Designing an antibody Fv against an acylphosphatase

The target, an acylphosphatase from Hyphomicrobiales: MSVDLFAFHVRITGKVQGVSYRAWTRDEAVQLGLTGWVRNEGDGSVSALIVGTSKSTSAMLERLWDGPSGSKVRAVDPQAIILDRALDGFVIADTV

The starting design: VH: EVQLVESGGGLVQPGGSLRLSCAASGFTGTFNIIDWVRQAPGKGLEWVADVIIVLDLPIYNQRFKGRFTLSVDRSKNTLYLQMNSLRAEDTAVYYCARLNFTRRSLDYWGQGTLVTVSS VL: DIQMTQSPSSLSASVGDRVTITCKASQDINSYVAWYQQKPGKAPKLLIYSTDDLETGVPSRFSGSGSGTDFTLTISSLQPEDFATYYCQQRRNYPVTFGQGTKVEIK

The site combined a helical stretch of the target, from S54 to D66, with strands carrying F6, F8 and R74 to A80. It offered a largely hydrophobic surface alongside the acidic E62 and D66. Binder residues are marked VH or VL, numbered sequentially along each chain, and all others belong to the target. None of these binders was made or assayed, so every structure and outcome is a prediction.

The starting design was the first reference, meaning the best design so far, from which each variant was made and against which it was judged.

In our computational screen, L to Y at VH position 55 was predicted to weaken binding. This CDR-H2 leucine had rested against target F6, F8, S54 and S58, with its backbone hydrogen bonded to S54. Tyrosine is larger and has a polar tip, but the variant could not be placed reliably, so the cause remained uncertain.

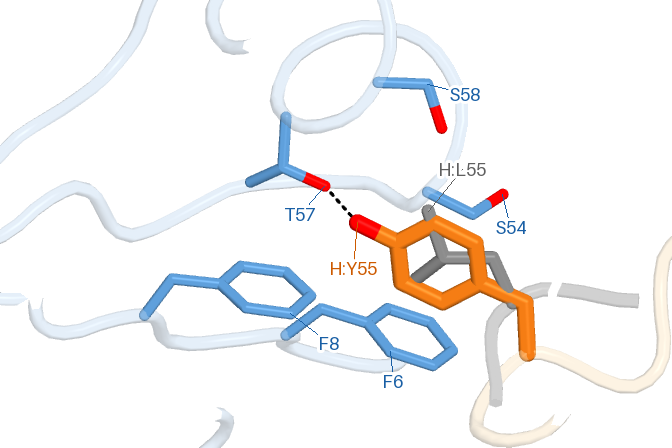
VH L55Y beside target F6, F8, S54 and S58, with the old side chain gray, the new one orange and the target blue. Throughout, dashed lines are the polar contacts of just the one model drawn; the discussion ignores those that don't recur across predictions.

With L to Y at VH position 55, F to I at VH position 101 and R to Y at VL position 92, predicted binding went down sharply. VH F101, in CDR-H3, had covered target L61, W65, V76 and P78, while VL R92 formed a salt bridge with D66. No dependable pose emerged, but a smaller side chain and a lost charge could both have added to the cost of VH Y55.

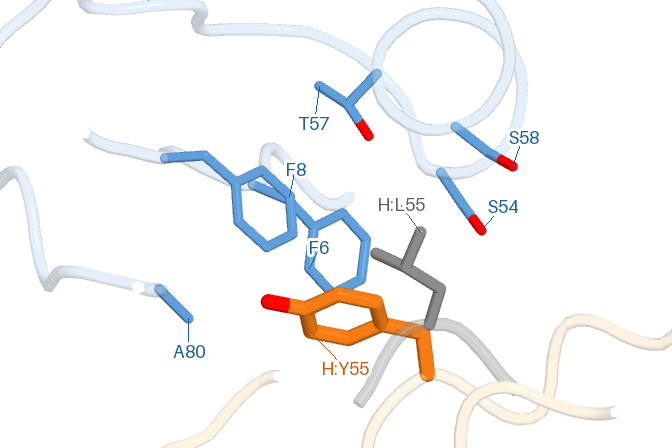
VH L55Y near target F6, F8, S54 and S58, overlaid on the reference pose.

Owing to G to P at position 29, L to I at position 57 and R to L at position 104, all in VH, the modelled complex weakened greatly. VH G29 had made no lasting contact, and VH L57 only grazed the target helix. VH R104, however, had paired with target E62 and lain against W65. Leucine cannot form that salt bridge, which made it a suspect, although the new pose was uncertain.

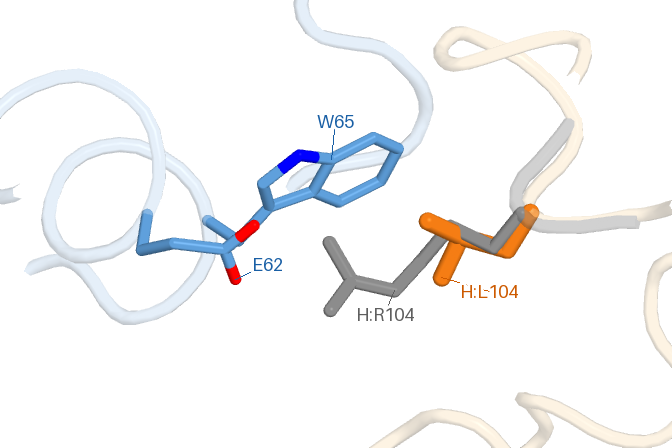
VH R104L near target E62 and W65, overlaid on the reference pose.

The combination of F to M at VH position 101, T to F at VH position 102 and D to Y at VL position 53 was predicted to weaken binding severely. VH T102 had touched target A75 and hydrogen bonded to the V76 backbone, while VL D53 had no regular partner. The variant had no reliable pose, but losing the flat ring at VH 101 or the hydroxyl at VH 102 could have been costly.

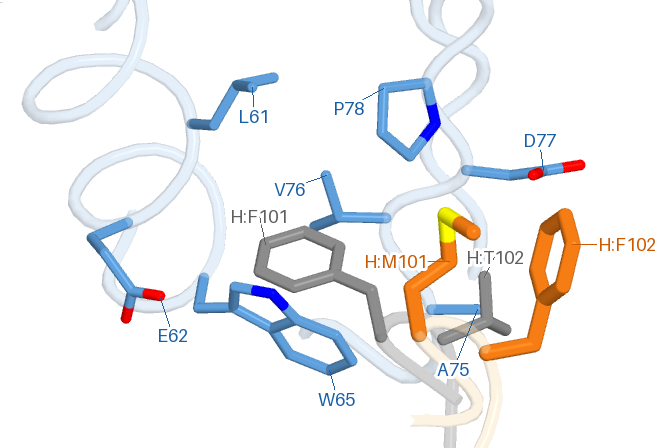
VH F101M and T102F near target L61, W65, V76 and P78, overlaid on the reference pose.

What happened with V to H at VH position 54 and L to K at VH position 55 was that predicted binding fell steeply. Both original residues had leaned on target F8. Histidine and lysine bring polarity and charge that a hydrophobic patch would be expected to accommodate poorly, though no trustworthy pose showed this.

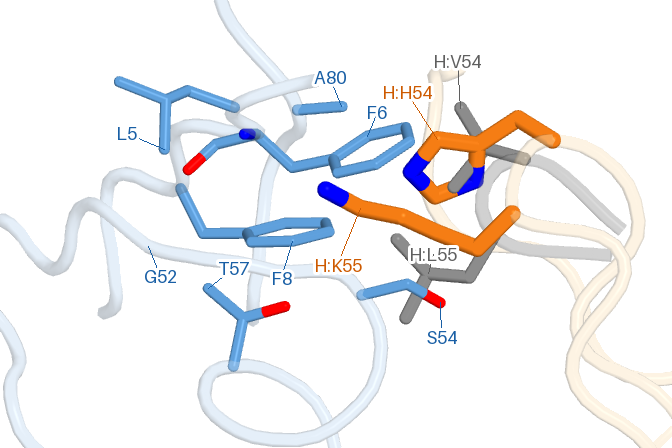
VH V54H and L55K near target F6, F8 and S54, overlaid on the reference pose.

Owing to V to I at VH position 54, F to Y at VH position 101 and R to F at VL position 92, the predicted complex became much weaker. The VH mutations were modest, adding a carbon beside target F8 and a hydroxyl in the patch around L61 and W65. The VL mutation removed the charge facing D66. With the pose unresolved, their effects could not be separated.

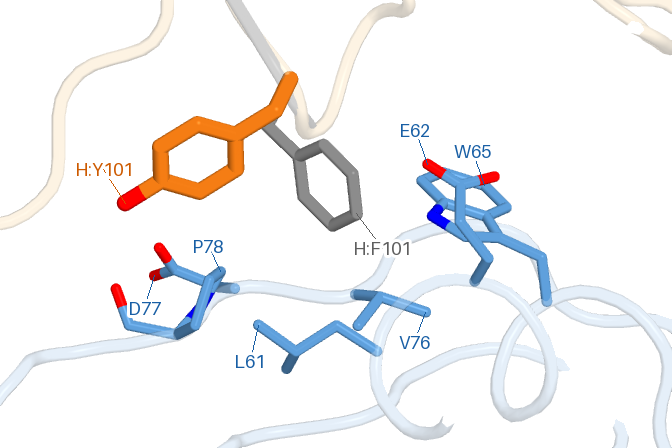
VH F101Y near target L61, W65, V76 and P78, overlaid on the reference pose.

In the screen, T to S at VH position 30, F to Y at VH position 101 and R to F at VL position 92 were together predicted to weaken binding greatly. VH T30 had touched target A80 and hydrogen bonded to its backbone, and serine keeps the necessary hydroxyl. The pose was again uncertain, but suspicion fell on the pair of mutations shared with the previous variant.

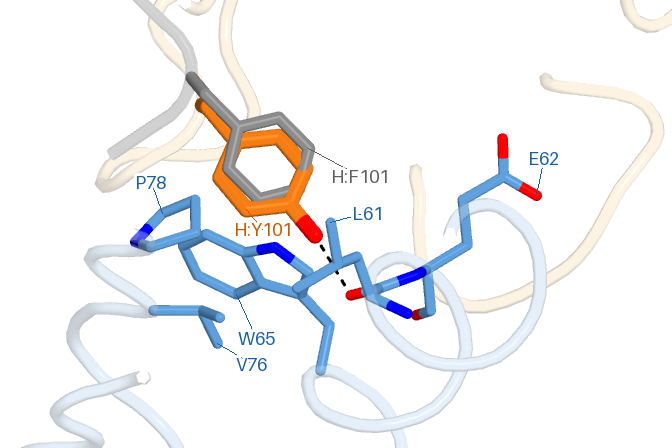
VH F101Y beside target L61, W65, V76 and P78.

With L to G at VH position 55, computed binding dropped a long way. Glycine leaves no side chain to cover target F6 and F8, and it makes a loop more flexible. Either effect might explain the result, as no convincing pose was found.

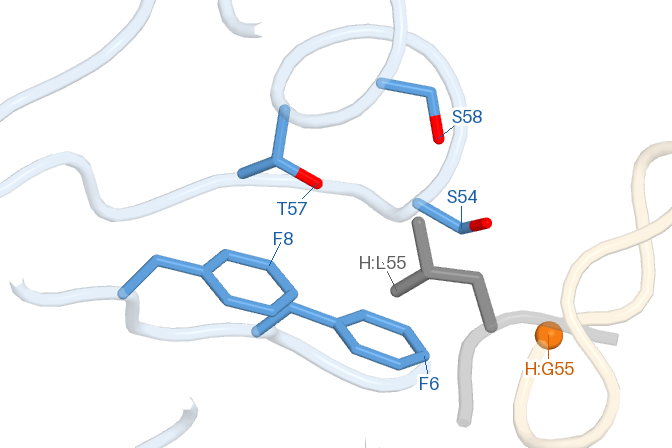
VH L55G beside target F6, F8, S54 and S58.

Owing to F to L at position 31, I to V at position 52 and R to K at position 104, all in VH, the modelled complex loosened considerably. VH F31 had spanned target F8, L61 and P78, and VH I52 had brushed S58. Lysine kept the charge facing E62 but lacks the flat guanidinium group that can stack on tryptophan. The variant could not be positioned reliably, but it showed that conservative substitutions could be expensive in combination.

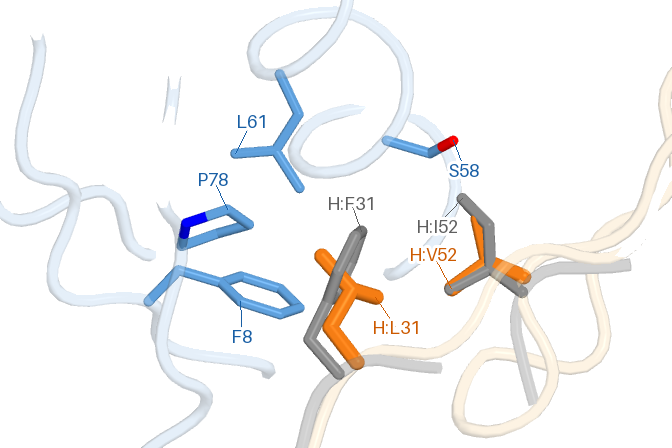
VH F31L and I52V beside target F8, S58, L61 and P78.

Our screen predicted that T to S at VH position 102, together with D to F at VL position 53, would strengthen binding greatly. VH S102 gave up the contact with target A75, kept the hydrogen bond to the V76 backbone and added one to D77. VL F53 reached target R74, whose long, flat-ended side chain suits an aromatic neighbor. The backbone of VH T30 also gained a hydrogen bond to Q79. Neither mutation was tried alone, and both passed into the new reference.

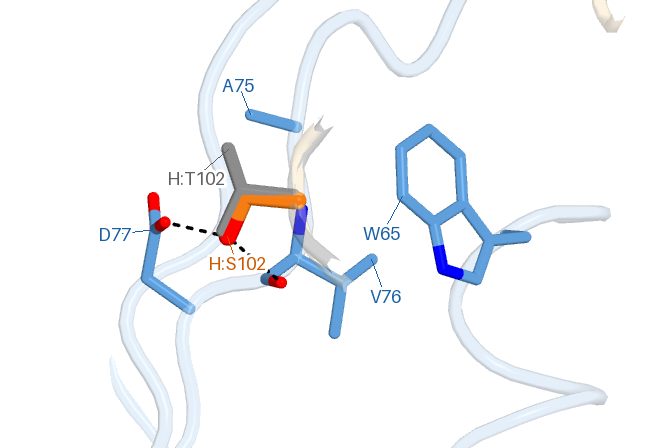
VH T102S beside target A75, V76 and D77.

What happened with L to F at VH position 55 was that predicted binding went down sharply. The ring touched target F6, F8 and S54, just as leucine did in this reference, while VH T30 lost a hydrogen bond to Q79. The extra bulk may have shifted the neighboring loop without earning new contacts.

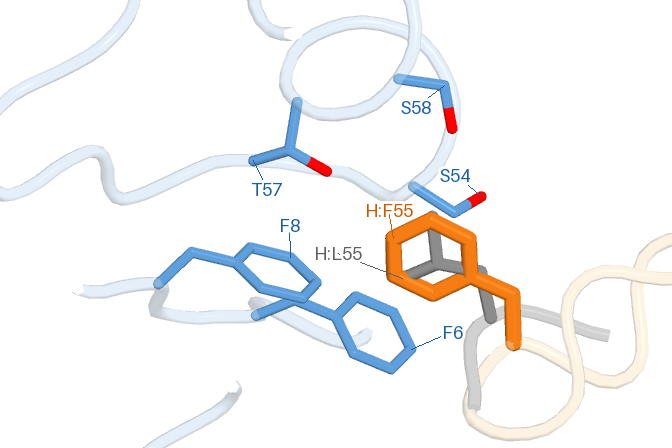
VH L55F beside target F6, F8 and S54.

Owing to V to I at VH position 54 and L to F at VH position 55, the computed complex weakened. VH F55 now reached target S58 as well, but VH I54 only skimmed F6, F8 and A80, whereas valine had sat firmly on F8. VH T30 lost its hydrogen bonds to Q79. Enlarging both neighbors may have spoiled their fit, although the contacts did not explain why the loss was milder than with VH F55 alone.

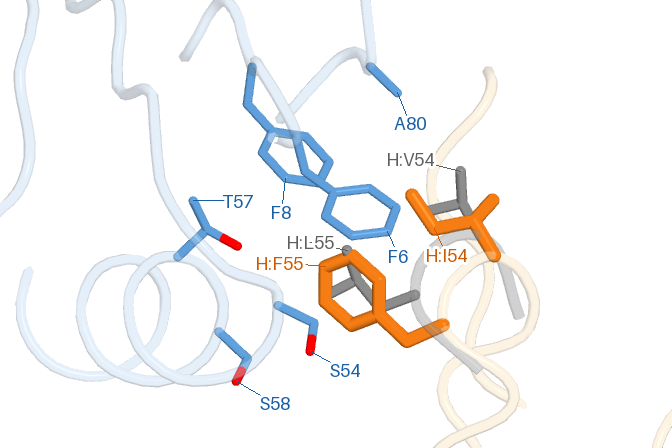
VH V54I and L55F beside target F6, F8, S58 and A80.

In the screen, T to S at VH position 30, L to F at VH position 55 and R to F at VL position 91 were together predicted to strengthen binding greatly. VH S30 lost threonine's hydrogen bonds to target Q79 and A80, and VH V54 came off F8. In exchange, VH F55 added S58, VH S102 settled against D77, and VL Y32 hydrogen bonded to the V73 backbone. VL F91 lightly touched E62, where arginine had found no stable partner.

These contacts did not fully explain so large a gain. Since VH F55 alone had been harmful, one or both of its companions probably made the difference, and the bonds to target Q79 appeared dispensable. All three mutations entered the new reference.

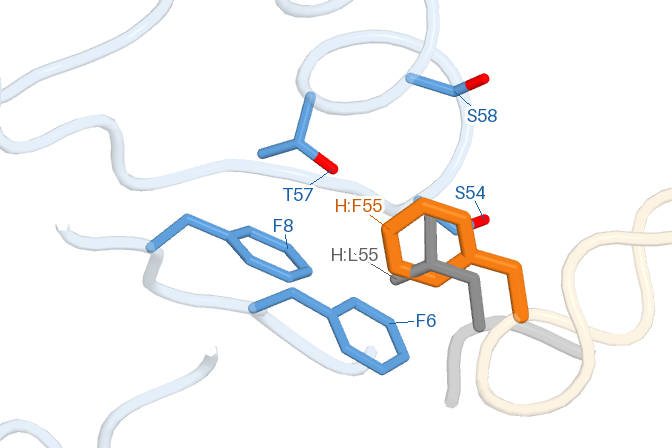
VH L55F beside target F6, F8, S54 and S58.

With G to S at VH position 29 and F to R at VL position 91, predicted binding fell heavily. VH S29 grazed target P78, and the restored VL R91 again lacked a partner. VH F101 gained contacts with E62 and W65, while the hydrogen bond from VL Y32 moved from the backbone of V73 to that of D66. The result was consistent with a preference for phenylalanine at VL 91, but the loss of a flexible glycine could also have been responsible.

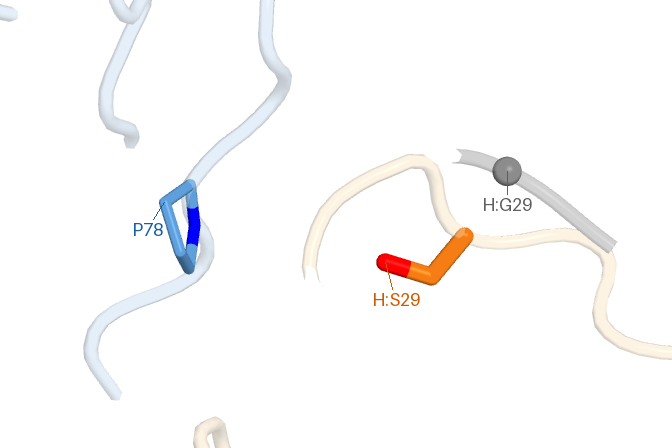
VH G29S beside target P78.

Owing to F to T at VH position 55, the modelled complex strengthened. Threonine let go of target S58 but still touched F6, F8 and S54. Meanwhile, VH V54 returned to F8 and reached A80, and VH S30 drew closer to A80. A compact side chain apparently covered the patch while letting its neighbors settle. This variant became the reference.

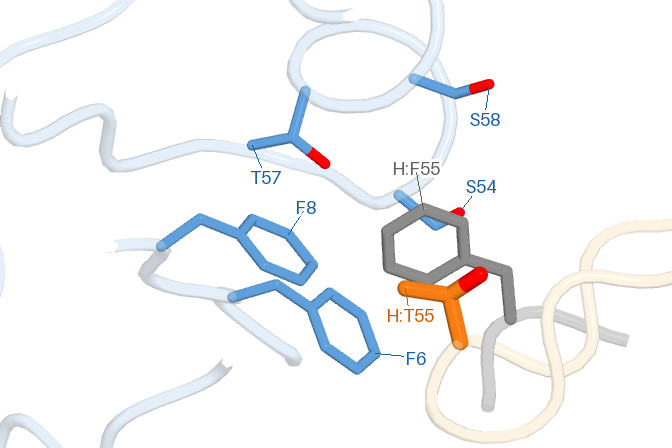
VH F55T beside target F6, F8, S54 and S58.

In our screen, F to M at VH position 101 with F to P at VL position 53 was predicted to weaken binding severely. This removed the rings lying on the target's L61, W65, V76 and P78 patch and on R74. Flexible methionine and short, backbone-constraining proline were probably poor substitutes, though the pose was too uncertain to tell.

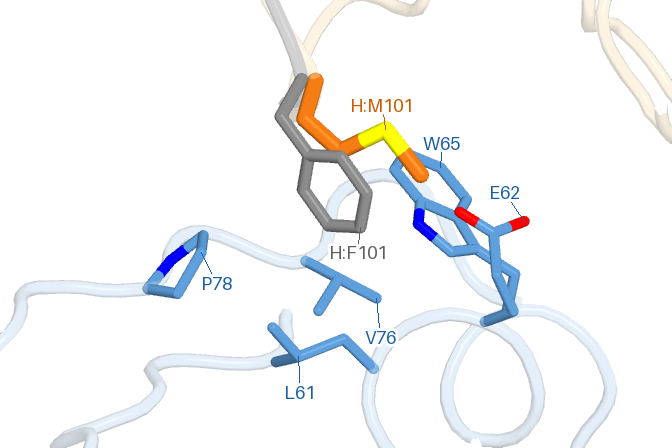
VH F101M near target L61, W65, V76 and P78, overlaid on the reference pose.

What happened with S to D at VH position 30 and Y to I at VL position 94 was that predicted binding dropped steeply. In this reference, VH S30 hydrogen bonded to the backbone of target A80. Aspartate still touched A80 but lost that bond, perhaps because it cannot ordinarily donate one. VL I94 also lost the contact that tyrosine had made with E62, so either mutation could have contributed.

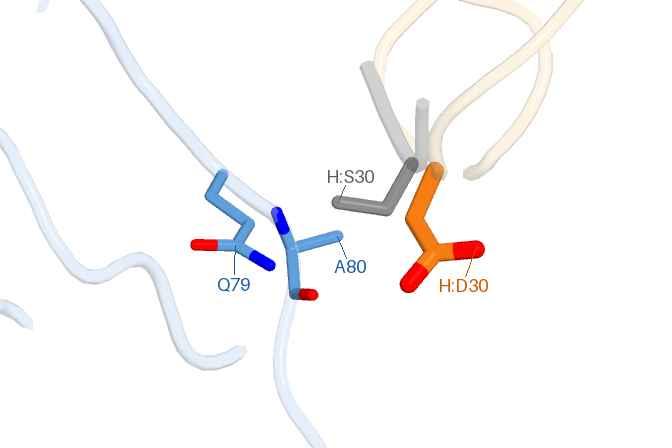
VH S30D beside target Q79 and A80.

The best design overall was the variant that introduced VH T55. It carried S30, T55 and S102 in VH and F53 and F91 in VL, and it was predicted to bind far better than the start, with a confidently modelled interface.

The final design: VH: EVQLVESGGGLVQPGGSLRLSCAASGFTGSFNIIDWVRQAPGKGLEWVADVIIVTDLPIYNQRFKGRFTLSVDRSKNTLYLQMNSLRAEDTAVYYCARLNFSRRSLDYWGQGTLVTVSS VL: DIQMTQSPSSLSASVGDRVTITCKASQDINSYVAWYQQKPGKAPKLLIYSTDFLETGVPSRFSGSGSGTDFTLTISSLQPEDFATYYCQQFRNYPVTFGQGTKVEIK

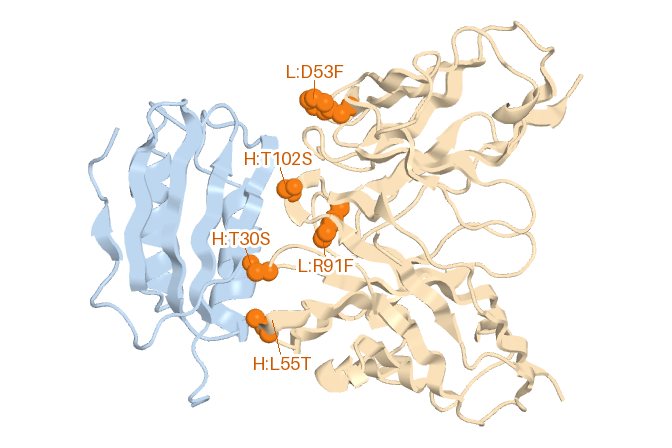
The final complex, with the target pale blue, the binder pale orange and side chains that differ from the start as orange spheres.

The predictions favored a hydrophobic center, with VH F31 on target F8, L61 and P78, and VH F101 on L61, W65, V76 and P78. They also favored keeping VH R104 and VL R92 opposite E62 and D66. Every variant that replaced one of these residues fared far worse, although each carried other mutations too.

Around that center, the models favored compact side chains: valine at VH 54 and threonine at VH 55 against the target's F6 and F8 patch, and serine at VH 30 beside the A80 backbone. Serine at VH 102 arrived with a large predicted gain, but it held no steady contact in the final model. The favored VL residues were aromatic, with Y32 on target W65, F53 on R74, and Y94 and, more loosely, F91 by E62.

The predictions argued against glycine or tyrosine at VH 55, and tolerated phenylalanine there only in the right company. Less directly, they argued against putting charge beside the target's hydrophobic patch or A80, removing the central rings, and giving up the salt bridges.